Student: The target is a MoaD/ThiS family protein from a Gammaproteobacteria bacterium. Its sequence: MQVAVTGLLCTAVNGAASINIEADTIRELLRKLVERYPKFEPLLDAGVAVVINGEIFRDNWSEPIPAGAEVVLMPRIQGG

The starting design, a helical minibinder: SRSAATERAFGEIIDEHLVRLQRIVDAAGDDDAEADRRILTFFDEFVAGNRRLARVFARKVAGVRDARLRRRGQLQLRRFL

Predicted starting complex, target first:
Amino acid sequence: MQVAVTGLLCTAVNGAASINIEADTIRELLRKLVERYPKFEPLLDAGVAVVINGEIFRDNWSEPIPAGAEVVLMPRIQGG
Amino acid sequence: SRSAATERAFGEIIDEHLVRLQRIVDAAGDDDAEADRRILTFFDEFVAGNRRLARVFARKVAGVRDARLRRRGQLQLRRFL
């Protein structure tokens, strides 16, 4: 599936706007991202939001990813 | 629709960040050029790489009370017309 990557997260994938990766859950997706792109690890530790078909997930990594889902990774900035 | 739901989700996440963006802009004081640089840096760090997210961000910023933010948002929206 195509996963859209936004903002600072793009630096971990050499500026790409999306990557092609397969995963059945958010946890598997994030694990595979770090395996392929080790620079993702500190960015994920700093915080991310995962948007799946318009639903926002900030910490429920066991969430299944439906086939054909639209997936967007966004940096999560804590308020000041 | 799926597209509309995604844009609503973008809007909700952007709303969470607008408080911080306003504080960053306020910290520039009366230096309008510095304020604009901070807005553009925030844009690059948060919305770069996604045209739909960039459009939703620009729309949100174009609707705020702060004139410097509103002006930058309006300028960015012209890129999507």
């Amino acid at each position: 599936m195509q996963v859209a990557v936004t903002g600072l997260l793009c630096t971990a994938v050499n500026g790409a706007a999306s990557i092609n990766i397969e995963a059945d859950t958010i946890r598997e997706l994030l694990r595979k991202l770090v395996e392929r792109y080790p620079k993702f690890e500190p960015l994920l530790d700093a915080g991310v939001a995962v948007v799946i078909n318009g639903e926002i997930f900030r910490d429920n990594w066991s969430e299944p990813i439906p086939a054909g889902a639209e997936v967007v990774l966004m940096p999560r900035i804590q308020g000041g | 629709s799926r597209s509309a739901a995604t844009e609503r989700a973008f809007g909700e996440i952007i709303d969470e960040h607008l408080v911080r963006l306003q504080r960053i802009v306020d910290a520039a004081g009366d230096d309008d050029a510095e304020a604009d640089r901070r807005i553009l840096t925030f844009f690059d760090e948060f919305v770069a790489g996604n045209r739909r997210l960039a459009r939703v961000f620009a729309r949100k910023v174009a609707g705020v009370r702060d004139a410097r933010l509103r002006r930058r948002g309006q300028l960015q929206l012209r890129r999507f017309l």

Where is the site?

Tutor: It spans the target strands carrying I56, E70, V72 and M74, and nearby residues including L8 and I77. Every structure and outcome here is computed, with nothing measured. Each candidate is compared with the template, the best design so far. Residues are the binder's unless we call them the target's.

Student: In helix 1, A9 rests on target G54 and I56, and E16 pairs with target R58. In helix 2, E45 contacts target L8. Is A9→S, E16→D, E45→Q predicted to bind better, worse or the same?

Tutor: Far worse, with no reliable pose. Serine may be too polar, or aspartate too short to reach.

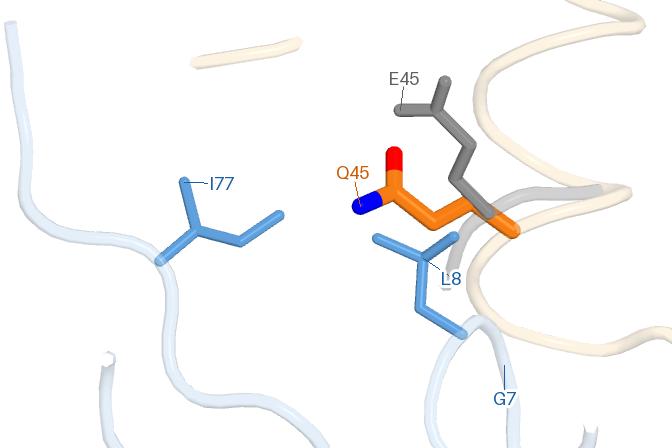
E45→Q overlaid on the template's pose near target G7, L8 and I77, with the old side chain gray, the new orange and the target blue. In every panel, a dashed line is a polar contact in that particular model; the text counts only contacts that most of the models share.

Student: V47 grazes target G7, and G49 grazes target V5, C10 and A17. Does V47→A, G49→K improve predicted binding, or is it a liability?

Tutor: A large liability, leaving the placement uncertain. The loop may need glycine's flexibility.

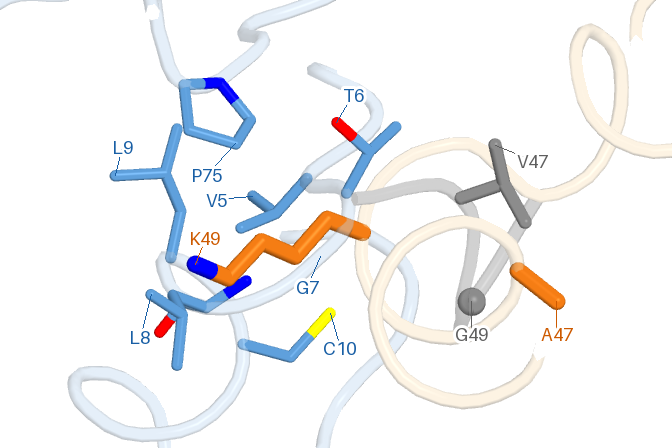
V47→A and G49→K overlaid on the template's pose near target V5, G7 and C10.

Student: E45 lies against target L8, their backbones hydrogen-bonded, and R52 forms a salt bridge with target E70. What's the predicted effect of E45→A, R52→Y?

Tutor: Negative. No dependable complex emerges, so the cause stays open.

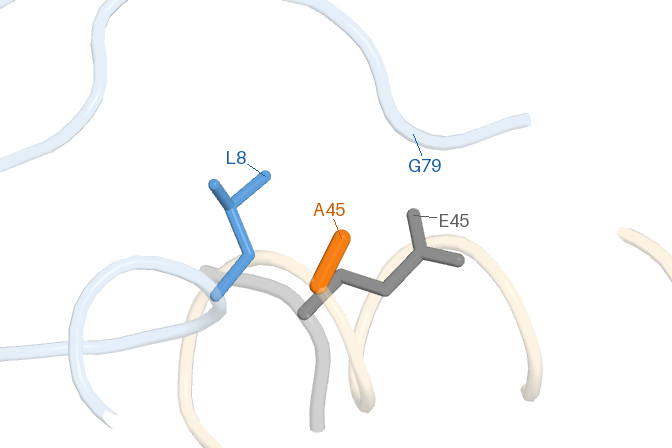
E45→A near target L8 and G79.

Student: F10 covers target V72 and M74. How is F10→L expected to compare, with E45→L beside target L8?

Tutor: Worse. L10 reaches only target M74, and L45 keeps just the backbone bond. Thinner packing may be responsible.

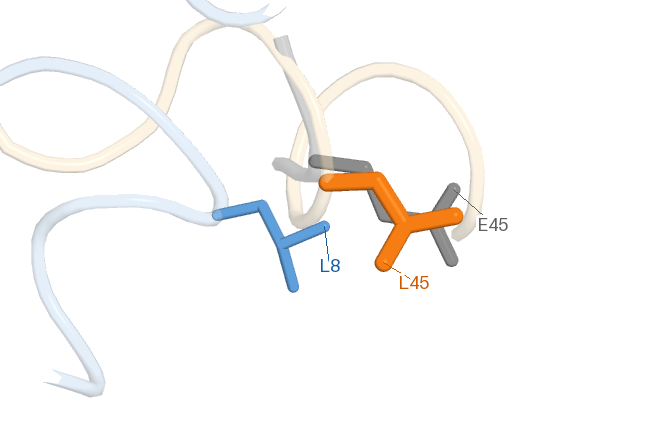
E45→L beside target L8.

Student: Does A9→E, against target G54 and I56, with E16→M, opposite target R58, help or hurt predicted binding?

Tutor: It hurts greatly, and no pose is convincing. Glutamate probably crowds a snug spot, and methionine cannot form the salt bridge.

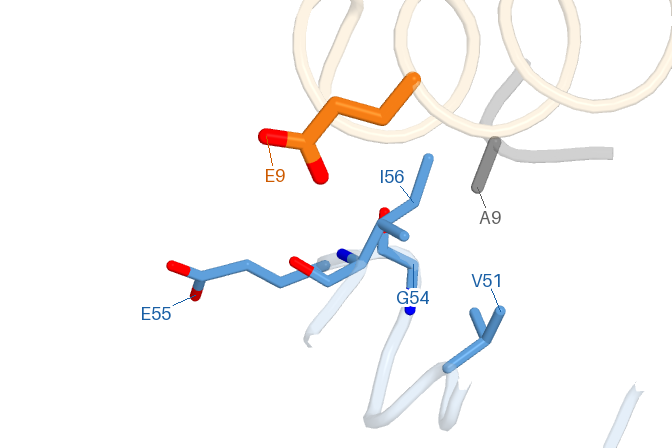
A9→E overlaid on the template's pose near target V51, G54 and I56.

Student: L53, in helix 3, sits on target T6 and M74. What's the modelled effect of L53→N, with E45→W at target L8?

Tutor: Negative. W45 touches target L8, P75 and I77, but its backbone bond goes, N53 loses steady contact and the binder shifts. The added bulk apparently cannot make up for those losses.

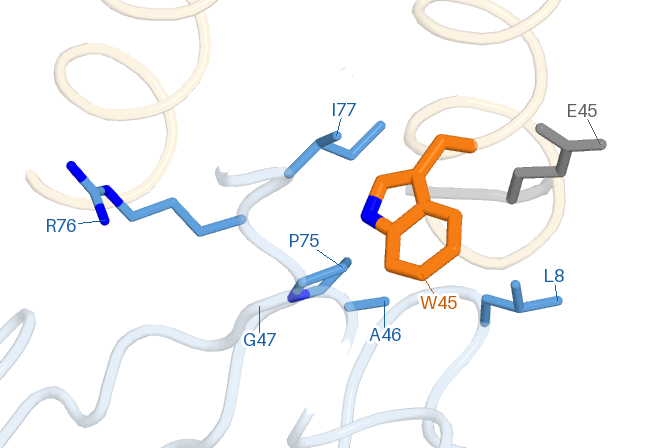
E45→W near target L8, P75 and I77.

Student: E12 leans on target I56, and F10 on target V72 and M74. Is F10→Y, E12→P predicted to be better or worse?

Tutor: Far worse, without a trustworthy pose. Proline likely disrupts helix 1, and tyrosine may bury a hydroxyl.

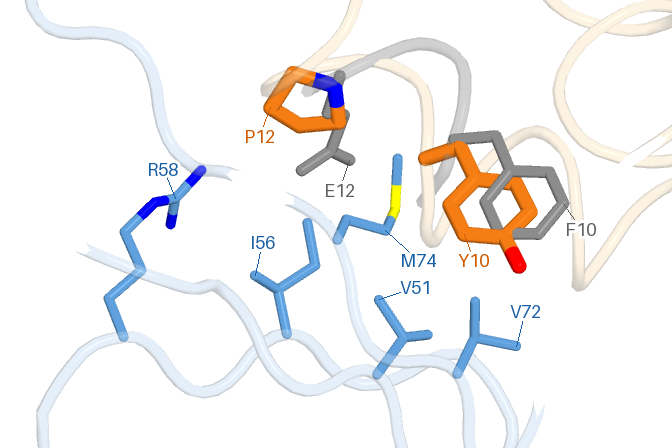
F10→Y and E12→P overlaid on the template's pose near target I56, V72 and M74.

Student: F46 meets target M74 and I77. Is F46→A a predicted gain or liability, alongside F10→I over target V72 and M74 and E45→R at target L8?

Tutor: A liability. R45 keeps its contacts, but I10 loses target V72 and A46 only brushes the surface. Removing two rings probably leaves gaps.

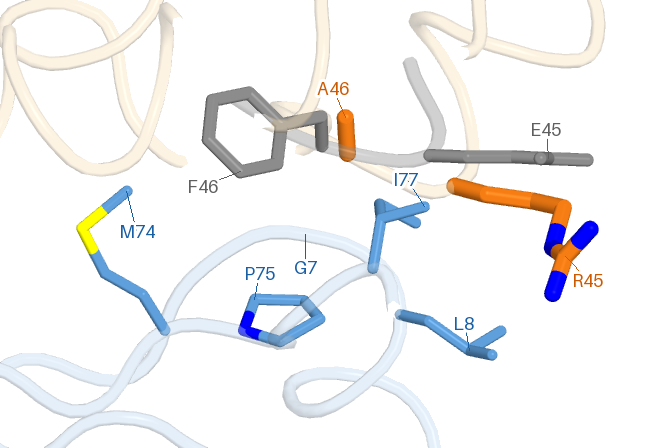
F46→A and E45→R near target L8, M74 and I77.

Student: What's the expected effect of F46→Y, at target M74 and I77, with R52→Y, opposite target E70?

Tutor: Strongly negative. The pose is too uncertain to blame either tyrosine.

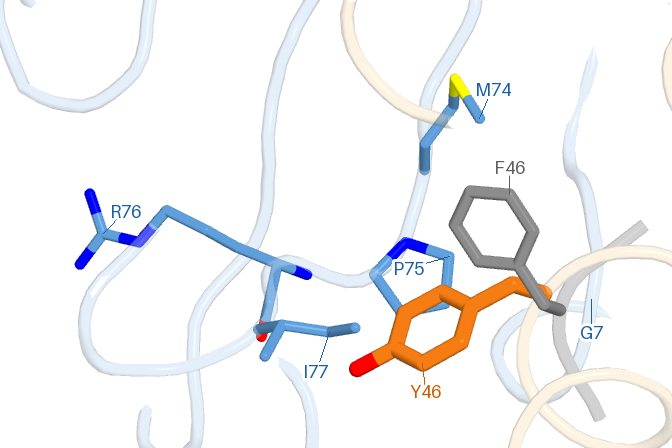
F46→Y near target M74, P75 and I77.

Student: H17 touches target I77, while A62 and A67 have no steady partners. How does H17→Y, A62→E, A67→P compare in prediction?

Tutor: Better, and it becomes the template. Y17 lies against target M74 and I77 and hydrogen-bonds to the backbone of target P75. That longer reach plausibly helps, though E62 and P67, still off the interface, could contribute.

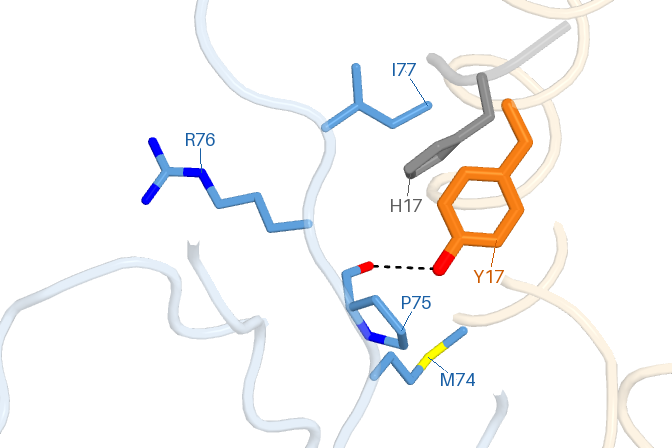
H17→Y near target M74, P75 and I77.

Student: F46 now rests on target P75 and I77, and L40 makes no lasting contact. Does L40→D, F46→H help or hinder predicted binding?

Tutor: It helps, and both carry forward. H46 keeps target P75 and adds a backbone hydrogen bond with target T6, while Y17 also settles onto target P75. A smaller ring may accommodate the tyrosine, but the share due to D40, off the interface, is unknown.

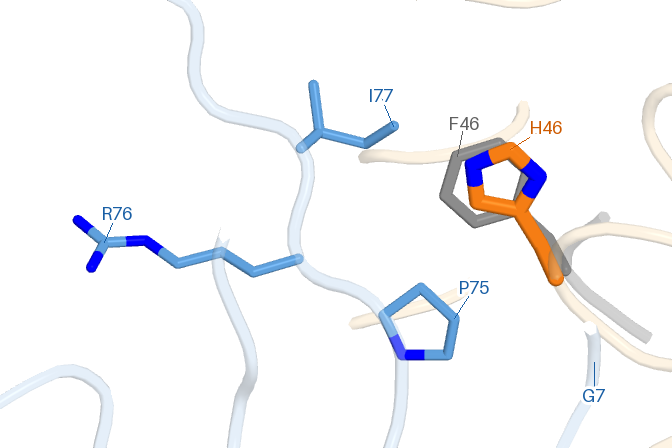
F46→H near target G7, P75 and I77.

Student: R20 touches target I77 and bonds to the backbone of target Q78, while loop residue G29 has no steady contact. What's the predicted effect of R20→E, G29→D?

Tutor: Positive, so both join the template. E20 keeps target I77 but loses the hydrogen bond, and D29 gains no partner. The contacts don't explain this gain.

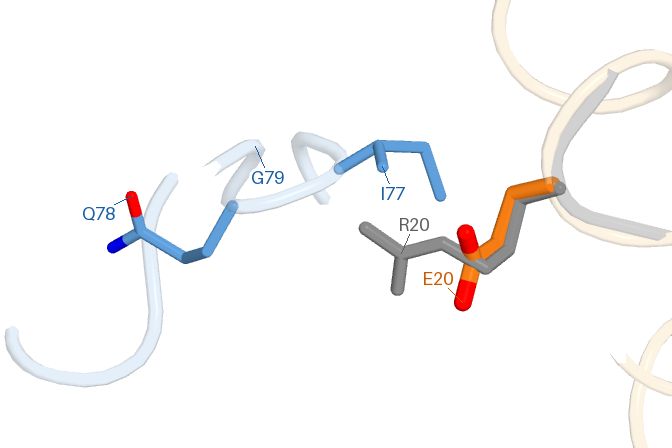
R20→E near target I77, Q78 and G79.

Student: L53 contacts target T6 and M74, and L75 nothing consistently. Should we expect L53→F, L75→R to bind better or worse?

Tutor: Worse. F53 keeps both partners, but Y17 loses target M74. Perhaps the two rings compete for that methionine.

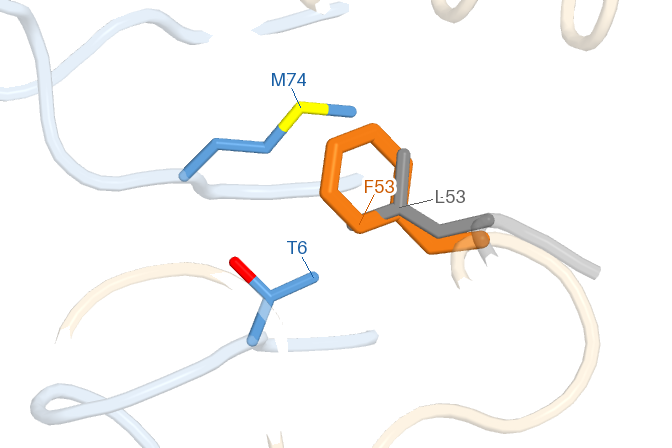
L53→F beside target T6 and M74.

Student: Does F10→L, over target V72 and M74, with E45→R, at target L8, improve predicted binding on this template?

Tutor: It's a liability. Both keep their partners, and N50 gains a bond to the backbone of target V5. But binder T6 stops packing against target E70 and R52 loses its salt bridge, suggesting a subtly altered fit.

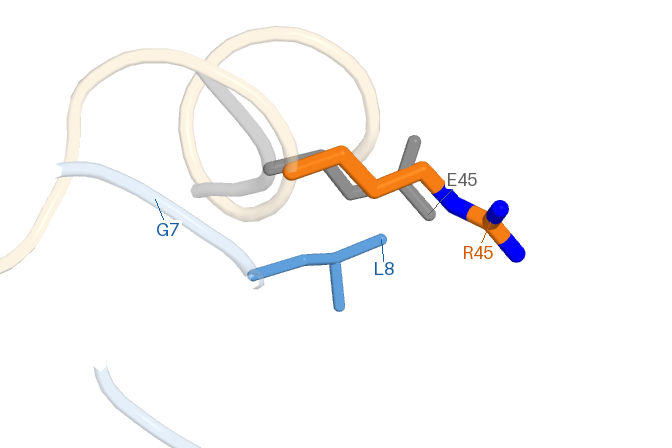
E45→R near target G7 and L8.

Student: D44 skims target G7 and L8. What's the computed effect of D44→T, with L53→Q at target T6 and M74?

Tutor: Negative. Both keep their contacts, but H46 loses target P75. Polar glutamine may suit the methionine less well than leucine does.

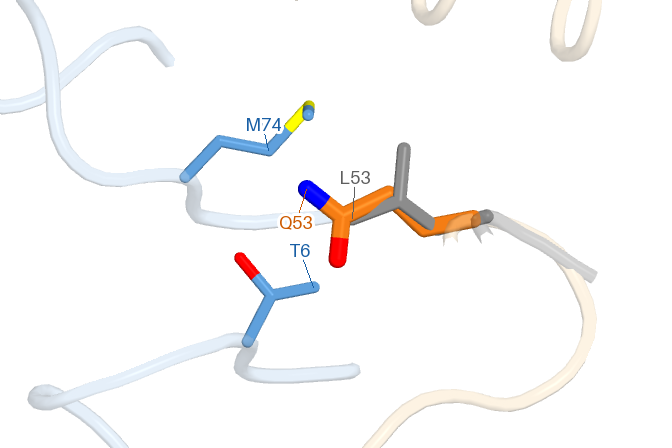
L53→Q beside target T6 and M74.

Student: Neither E34 nor T41 steadily touches the target. How does E34→D, T41→N compare in prediction, with L53→F at target T6 and M74?

Tutor: Worse. F53 holds its partners and H46 gains target I77, but Y17 stops packing against target M74 and P75. That again suggests crowding.

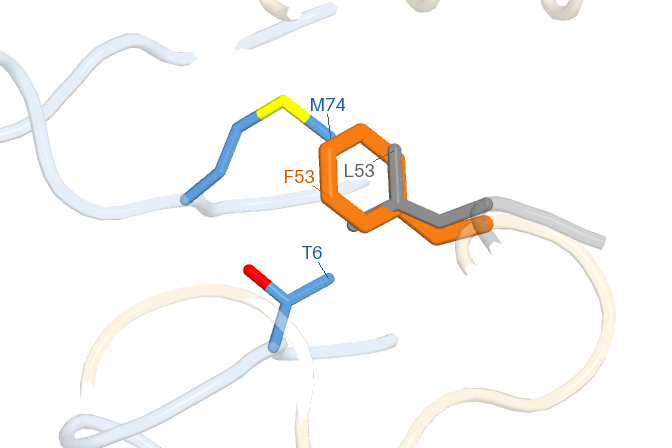
L53→F near target T6 and M74.

Student: Binder T6 hydrogen-bonds to target E70, R51 has no regular partner, and L53 meets target T6 and M74. Is T6→L, R51→P, L53→F a predicted improvement or liability?

Tutor: A large liability. L6 cannot make that bond, F53 keeps only target M74, and Y17 again loses that methionine. Proline may also distort helix 3.

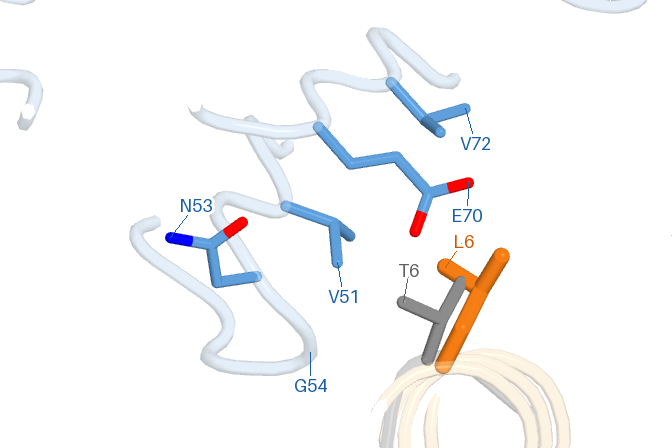
Binder T6→L near target G54, E70 and V72.

Student: Y17 spans target M74, P75 and I77, and H46 touches target P75. What's the expected effect of Y17→L, H46→V?

Tutor: Strongly negative. L17 retains only target I77, without the hydrogen bond, V46 makes glancing contacts, and F42 loses target I77. These branched side chains seem too short to replace the rings.

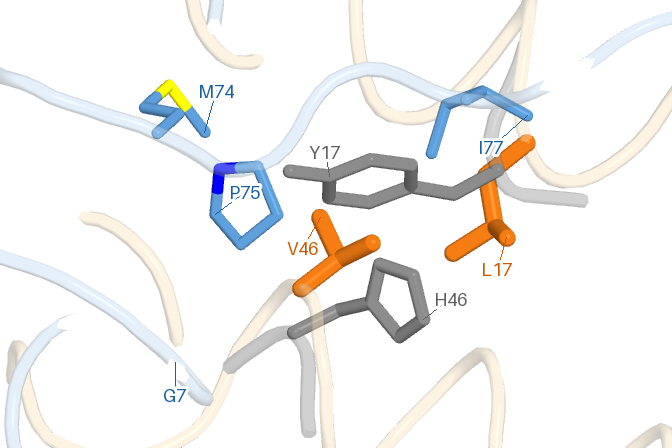
Y17→L and H46→V near target M74, P75 and I77.

Student: E12 lies on target I56, and R52 pairs with target E70. Is E12→R, R52→A predicted to be better, worse or the same?

Tutor: About the same, so the template stays. R12 still touches target I56, A52 loses contact, and the backbone of S3 bonds to target E70. The salt bridge looks dispensable in this combination.

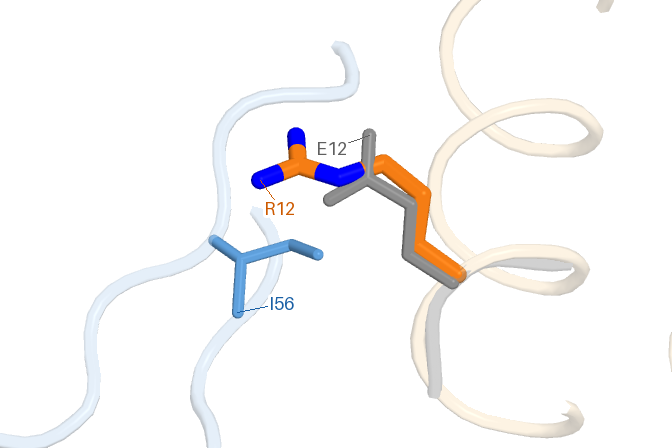
E12→R beside target I56.

Student: Which design is best overall?

Tutor: The one carrying H17→Y, R20→E, G29→D, L40→D, F46→H, A62→E and A67→P. It has a confident modelled interface and is predicted to bind far better than the start. Its sequence: SRSAATERAFGEIIDEYLVELQRIVDAADDDDAEADRRIDTFFDEHVAGNRRLARVFARKVEGVRDPRLRRRGQLQLRRFL

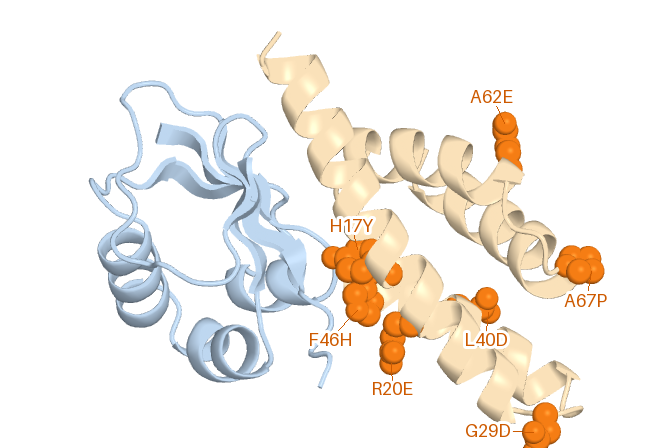
The final complex, with the target pale blue, the binder pale orange and the substituted side chains as orange spheres.

Student: What does this target want from a binder?

Tutor: Substitutions always come in groups, so individual preferences are inferences. The predictions favor nonpolar cover around target M74 from F10, I13 and L53, and rings beside target P75: tyrosine at 17, which also bonds to the backbone, and compact histidine at 46. They favor small A9 against target G54, hydrogen-bonding T6 at target E70, and acidic E16 opposite target R58. E45 and A48 pair with the target's backbone at L8 and G7, while positions 12 and 52 look more forgiving.

They disfavor proline within helices 1 and 3, replacing G49 or F10, short side chains at 17 and 46, and bulky or polar ones at 9 and 53.